# Fitting a minibinder to the loops of a bacterial deaminase

How does a protein grip a surface with so few handles? This site, on a reactive intermediate/imine deaminase from Actinomycetes, consists mostly of loops rich in proline, glycine and alanine. It offers few charges to pair with and few large side chains to surround.

The target sequence: MSFTTITTRSAPSPAGAYSQGRRIGPFLQICGQIATDPATGAPLEADAAGQTRRVLEQLEAILGADGAGWDDVLMVRVYLASDDDFDAMDAAYRSVLAEPFPPRTTVTAGLAPGALIEVDALAVHT

The starting design, an 83-residue minibinder: GLENMKVITPENAAEYDASKMTLEKYKATEEGPVYVAEDEDGEKYALLAADVAGWAYSADKPNTVDFELKDGTVLAFIYPYYR

A model of the two together, with the target as the first chain:
Amino acid sequence: MSFTTITTRSAPSPAGAYSQGRRIGPFLQICGQIATDPATGAPLEADAAGQTRRVLEQLEAILGADGAGWDDVLMVRVYLASDDDFDAMDAAYRSVLAEPFPPRTTVTAGLAPGALIEVDALAVHT
Amino acid sequence: GLENMKVITPENAAEYDASKMTLEKYKATEEGPVYVAEDEDGEKYALLAADVAGWAYSADKPNTVDFELKDGTVLAFIYPYYR
């Protein structure tokens, strides 16, 4: 098996040494998505709910570029700049994804300036 | 809110030494979104996102992020996280 790089203009261009997505066989890993402008670093949404929806739209675009969707997602990792934003993130997340939800881990971490939320995902083509 | 924080603006930026401040987080507030920094004494500083033109990791200095304000002022904060 060999790796395939997944790219789309419907998600932010990489701002560093990484790919938007990379697949080997049925496994697609998507990079951490943040809702900031890659050219300026400026946040694209003012609050955690808006940034969550934007990030999930970006993930959905990368999934779609590889012919996948939310129902192919095996694992979601959410990184919060502050745990004060958990409820706003979770409400927005529930407005985008549907049951049954994939496994999710949520932690706090130092994020890029302007990012309240970062999300990555692992999908499996079935 | 901005309570318990000193607000850095383009007008007062020269009064502060951002090189002694660690950029901690970005926070939504009723006054608009802010970047929050903290010095070694625990003093917190807020920079309104509305005043910022952009930021980049410093090319010359480790653990440093350069913020350019819309008036051209540059504030170089300590930022120990890597991307």

Every structure and binding outcome here comes from computer prediction, and none is measured. The starting design has no reliable predicted position on the target. Each trial makes its swaps in the running best and is compared with it.

1. What happens to predicted binding in the P33R variant? It likely goes down. The swap replaces a rigid proline in the binder's third strand with a long, positive arginine. Neither version settles convincingly on the target, so there are no contacts to explain the drop.

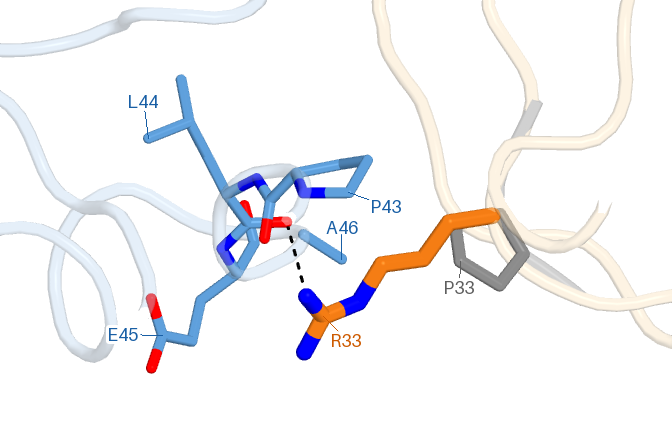
P33R near target Pro43, Leu44, Glu45 and Ala46, with the old binder laid onto the new pose, the old side chain gray, the new one orange and the target blue. Throughout, dashed lines are the polar contacts of just the one model drawn; a bond that most other predictions lack is treated as absent in the text.

2. What is the expected binding outcome of G54P? Probably diminished binding. Proline restricts the backbone and lacks an amide hydrogen, which may suit the binder's fifth strand poorly. With both placements uncertain, that remains a guess.

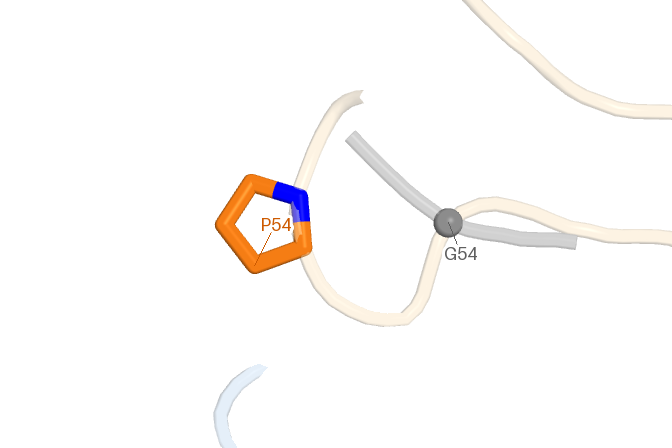
G54P, with the old binder laid onto the new pose and no target residue close enough to draw.

3. Is Y35G likely to strengthen binding? No, it probably weakens it. The binder's third strand trades an aromatic ring for glycine, which generally favors strands less. Again, neither design docks clearly enough to show a cause.

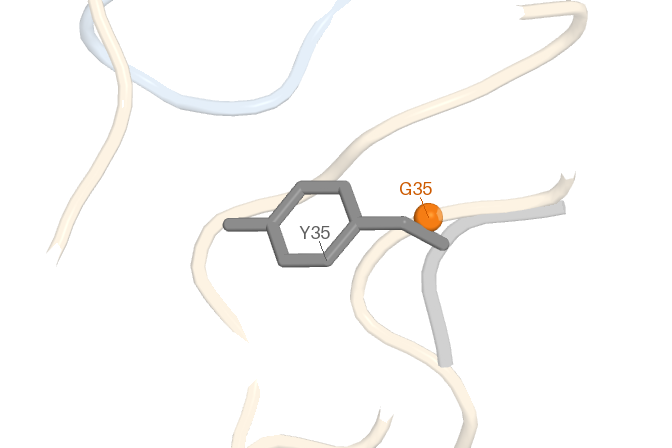
Y35G, with the old binder laid onto the new pose and no target residue near enough to show.

4. Is predicted binding worse or better with Y26F? Better. Removing one hydroxyl from the second strand gives the binder a well-defined placement, with its Phe26 against target Pro43, Gly114 and Leu116. A wholly nonpolar ring plausibly suits this patch, where a hydroxyl might shed water without finding a partner. This becomes the running best.

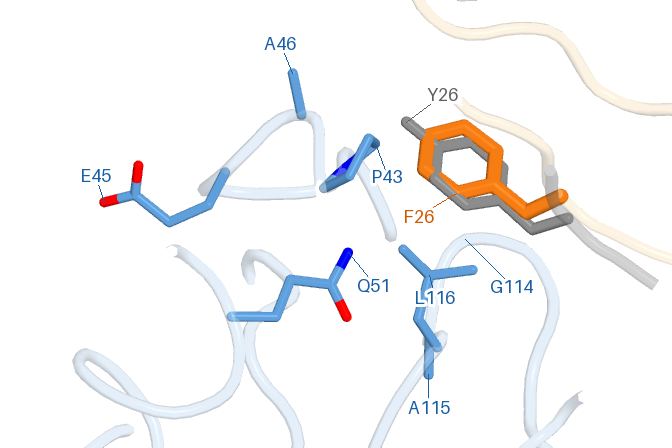
Y26F among target Pro43, Glu45, Ala46, Gln51, Gly114, Ala115 and Leu116.

5. Does Y35H confer improved recognition of the target? No, predicted recognition worsens. In the running best, binder Tyr35 rests on target Pro113 and Gly114, but with histidine the placement becomes uncertain again. The smaller, more polar ring may cover that stretch of loop less well.

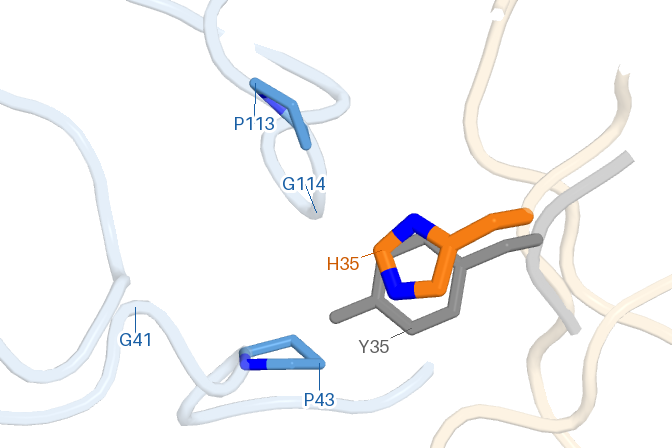
Y35H beside target Gly41, Pro43, Pro113 and Gly114.

6. What happens to predicted binding in the A28R variant? It likely goes down sharply. Ala28, in the binder's second strand, sits against target Asp47, so arginine might seem a natural partner. Yet the variant has no dependable docking position, suggesting too little room for such a long side chain.

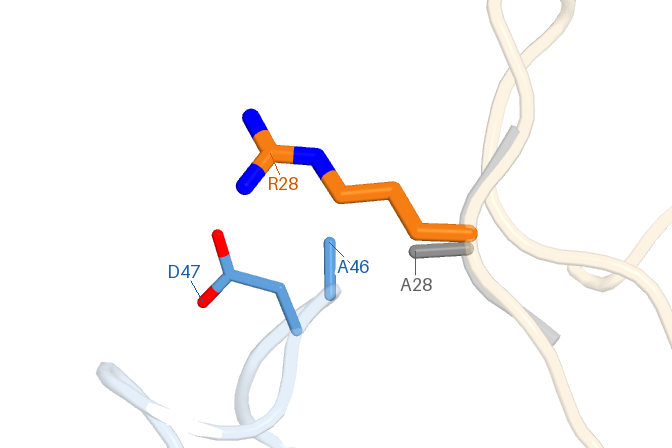
A28R near target Ala46 and Asp47, with the variant laid onto the earlier design's pose.

7. What is the expected binding outcome of L23Y? Probably improved binding. Both side chains at this second-strand position meet target Pro113, but a flat aromatic face may fit the proline ring better. Binder Phe26 also gains contact with target Ala115, while binder Tyr79 loses a hydrogen bond to the backbone of target Leu111. The swap joins the running best.

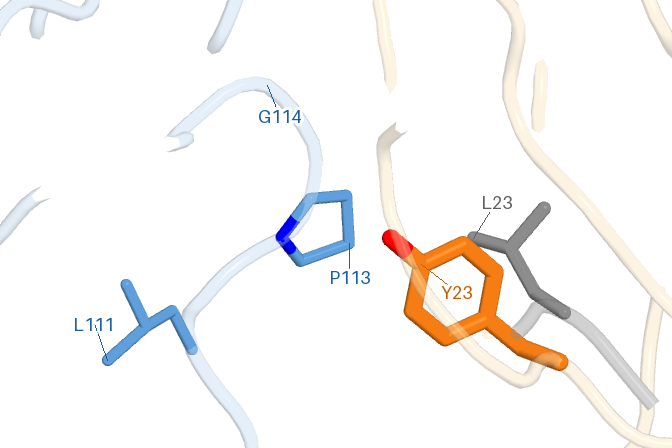
L23Y next to target Leu111, Pro113 and Gly114.

8. Is Y35W likely to strengthen binding? No, it probably weakens it. Tryptophan keeps the tyrosine's contacts with target Pro113 and Gly114 and adds Pro43. Binder Lys27 also forms a salt bridge with target Asp84, and binder Tyr57 settles against target Pro113. These gains do not explain the decline, and they show that more contact need not mean a better design.

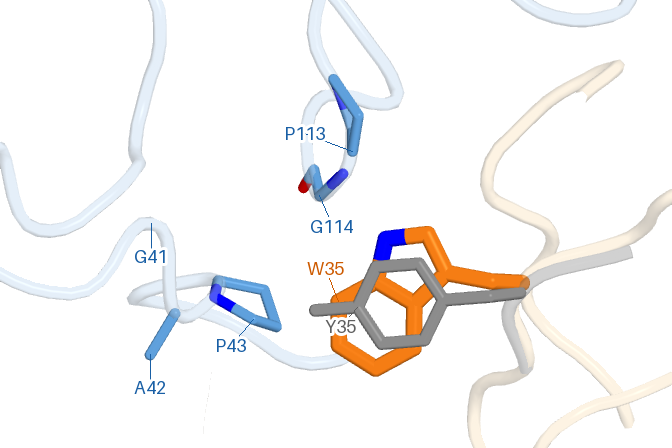
Y35W with target Gly41, Ala42, Pro43, Pro113 and Gly114.

9. Is predicted binding worse or better with K25P? Neither; it is about unchanged. Lys25, in the binder's second strand, only grazes target Ala81 and Ser82, whereas proline rests on Ala81. Binder Tyr57 gains contact with target Pro113, but binder Phe26 loses target Ala115. These shifts may cancel, and the running best keeps its lysine.

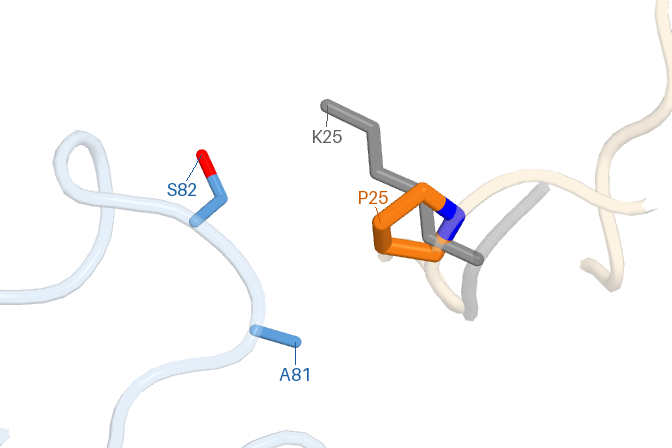
K25P beside target Ala81 and Ser82.

10. Does Y35W/G54K confer improved recognition of the target? No, predicted recognition worsens. Binder Trp35 again adds target Pro43, and binder Tyr57 again meets target Pro113. The new lysine lies against target Thr40, which glycine only brushed. The contacts offer no reason for the loss, and since Y35W is unfavorable alone, the lysine cannot be singled out for blame.

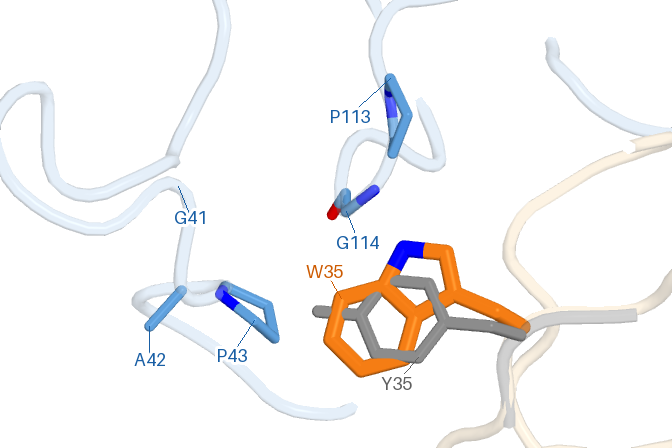
The Y35W swap of this pair, with target Gly41, Ala42, Pro43, Pro113 and Gly114.

11. What happens to predicted binding in the F26Y variant? It likely goes down. With its hydroxyl restored, the ring still meets target Pro43, Gly114 and Leu116 but loses Ala115, and binder Pro33 comes away from target Ala46. The extra polar group seems to disturb the fit, in agreement with trial 4.

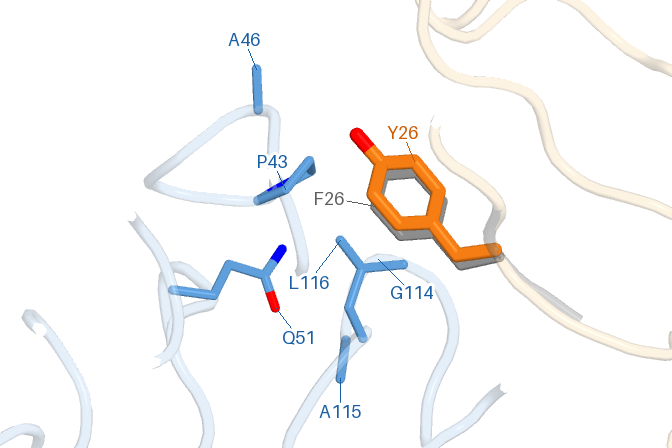
F26Y among target Pro43, Ala46, Gln51, Gly114, Ala115 and Leu116.

12. What is the expected binding outcome of L48F? Probably improved binding. Neither leucine nor phenylalanine at this position in the binder's fourth strand touches the target consistently, so contacts cannot account for the gain. The ring might help the binder's own packing. The running best now carries Y26F, L23Y and L48F.

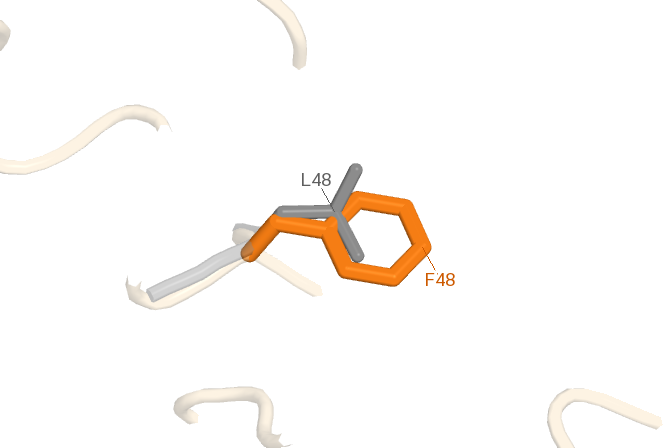
L48F, with no target residue close enough to draw.

13. Is F26Y likely to strengthen binding now that the binder has Phe48? No, it probably weakens it greatly. Tyrosine again loses target Ala115, and this time binder Ala28 parts from target Asp47. A poor fit at position 26 appears to unsettle nearby contacts too.

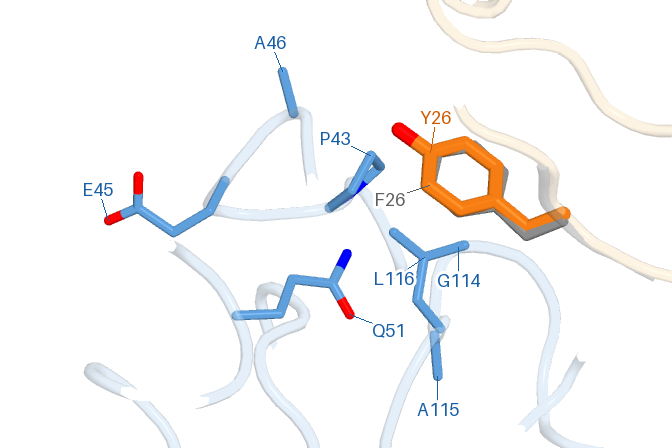
F26Y with target Pro43, Glu45, Ala46, Gln51, Gly114, Ala115 and Leu116.

14. Is predicted binding worse or better with Y79K? Much worse. Tyr79 sits in a binder loop against target Pro113. Lysine still reaches that proline, but binder Tyr81 loses contact with target Gly110. A flexible, charged chain is probably a poor substitute for a broad ring on this nonpolar surface.

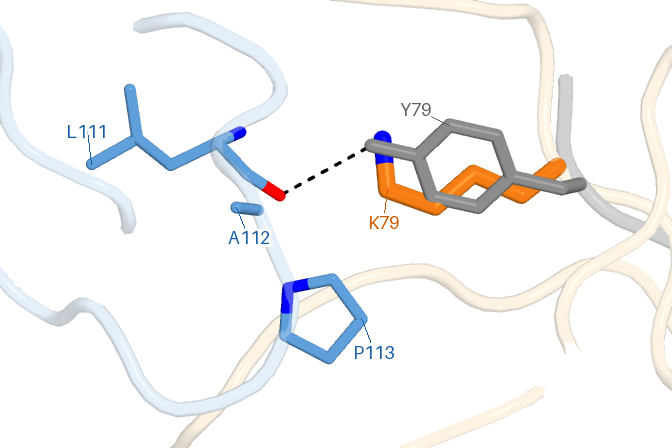
Y79K near target Leu111, Ala112 and Pro113.

15. Does F26E confer improved recognition of the target? No, predicted recognition worsens greatly. Binder Phe26 spans target Pro43, Gly114, Ala115 and Leu116, while the glutamate variant has no credible placement. Losing the ring and bringing a charge to a greasy patch are both likely to be costly.

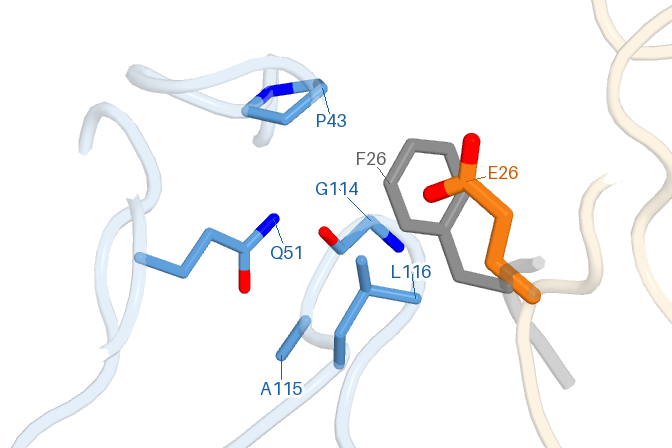
F26E with target Pro43, Gln51, Gly114, Ala115 and Leu116.

16. What happens to predicted binding in the Y79F variant? It likely stays put. Phenylalanine lies on target Pro113 just as tyrosine does. Together with the lysine result, this suggests that the ring matters here and the hydroxyl is dispensable. The running best keeps Tyr79.

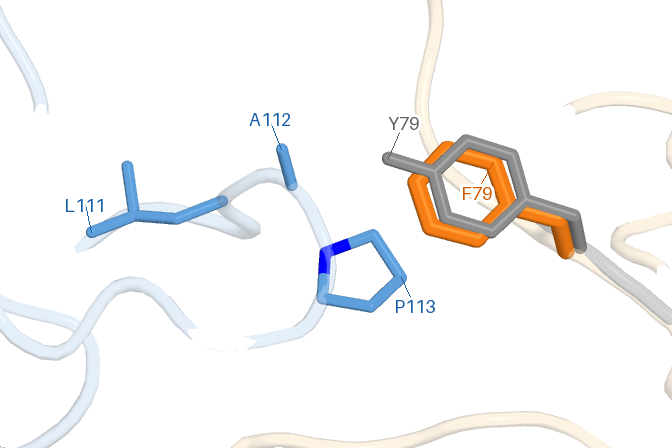
Y79F beside target Leu111, Ala112 and Pro113.

17. What is the expected binding outcome of G54V? Probably unchanged binding. Valine makes fuller contact with target Thr40 than glycine does, and binder Ala49 now touches target Pro43. These additions apparently contribute little, so the swap is not carried forward.

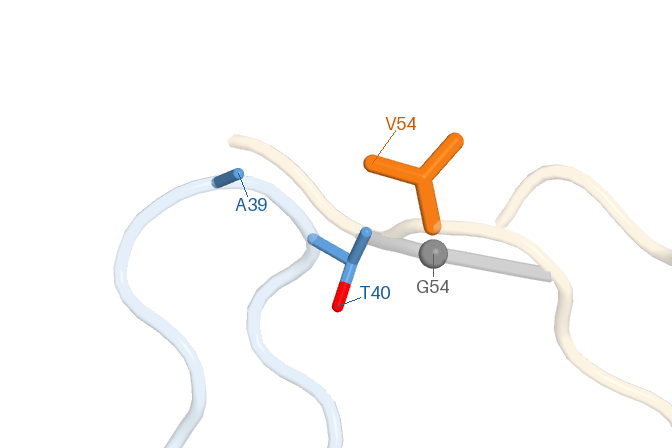
G54V near target Ala39 and Thr40.

18. Is K27R/Y57F likely to strengthen binding? Yes, likely. In the binder's second strand, arginine only skims target Leu116, as lysine did. In the fifth, phenylalanine gives up the tyrosine's faint contact with target Ala112 and Pro113, and elsewhere binder Tyr81 loses target Gly110. The contacts leave the gain unexplained, and neither swap can be credited alone. Both enter the running best.

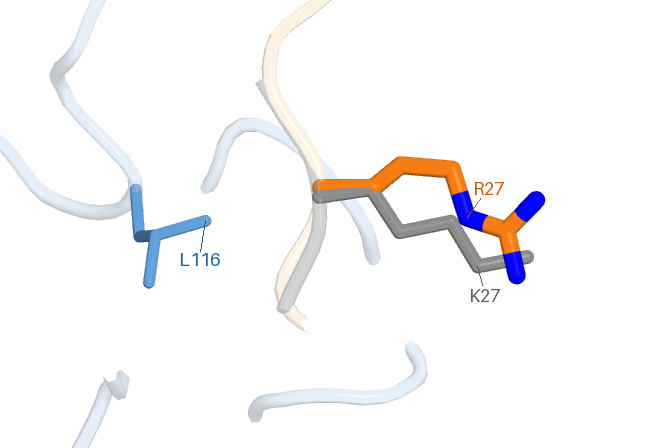
The K27R swap of this pair, beside target Leu116.

The best design overall combines L23Y/Y26F/K27R/L48F/Y57F. It is predicted to bind far better than the starting design, and its modelled interface is well defined.

Its sequence: GLENMKVITPENAAEYDASKMTYEKFRATEEGPVYVAEDEDGEKYALFAADVAGWAFSADKPNTVDFELKDGTVLAFIYPYYR

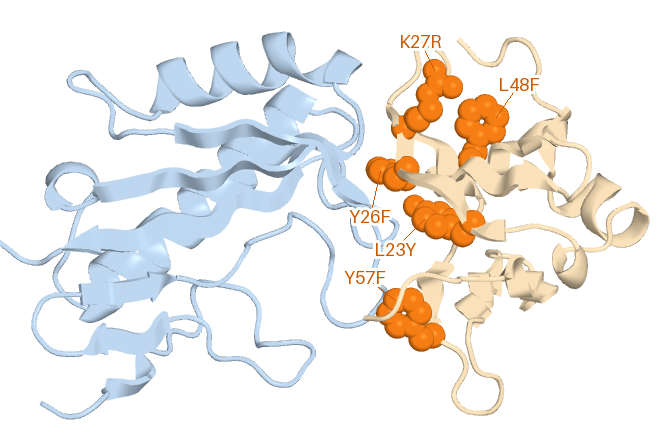
The whole final complex, with the target pale blue, the binder pale orange and the side chains that differ from the start as orange spheres.

So what does this target want? The predictions favor aromatic rings laid against its loops. Binder position 26 does best with phenylalanine, which bridges two loops by touching target Pro43, Gly114, Ala115 and Leu116. Target Pro113 is the other hub, surrounded by binder Tyr23, Tyr35, Trp55, Phe67 and Tyr79. Tyrosine beats leucine at 23 and beats histidine or tryptophan at 35, while either tyrosine or phenylalanine serves at 79.

Binder Trp55 also supplies hydrogen bonds, one from backbone to backbone with target Thr40 and others to the backbone of target Gly41 and Pro113. Neither it nor Phe67 is varied, so their importance is inferred from the model alone. Compact side chains complete the interface, with binder Ala28 on target Asp47 and Leu116, and binder Pro33 on target Ala46. Phe48 and the Arg27/Phe57 pair are also favored, despite having little direct contact.

The predictions argue against a hydroxyl or a negative charge at binder position 26, arginine at 28 and lysine at 79. They also give no reason to add contacts for their own sake, since the new ones made at 25, 35 and 54 bring no predicted gain.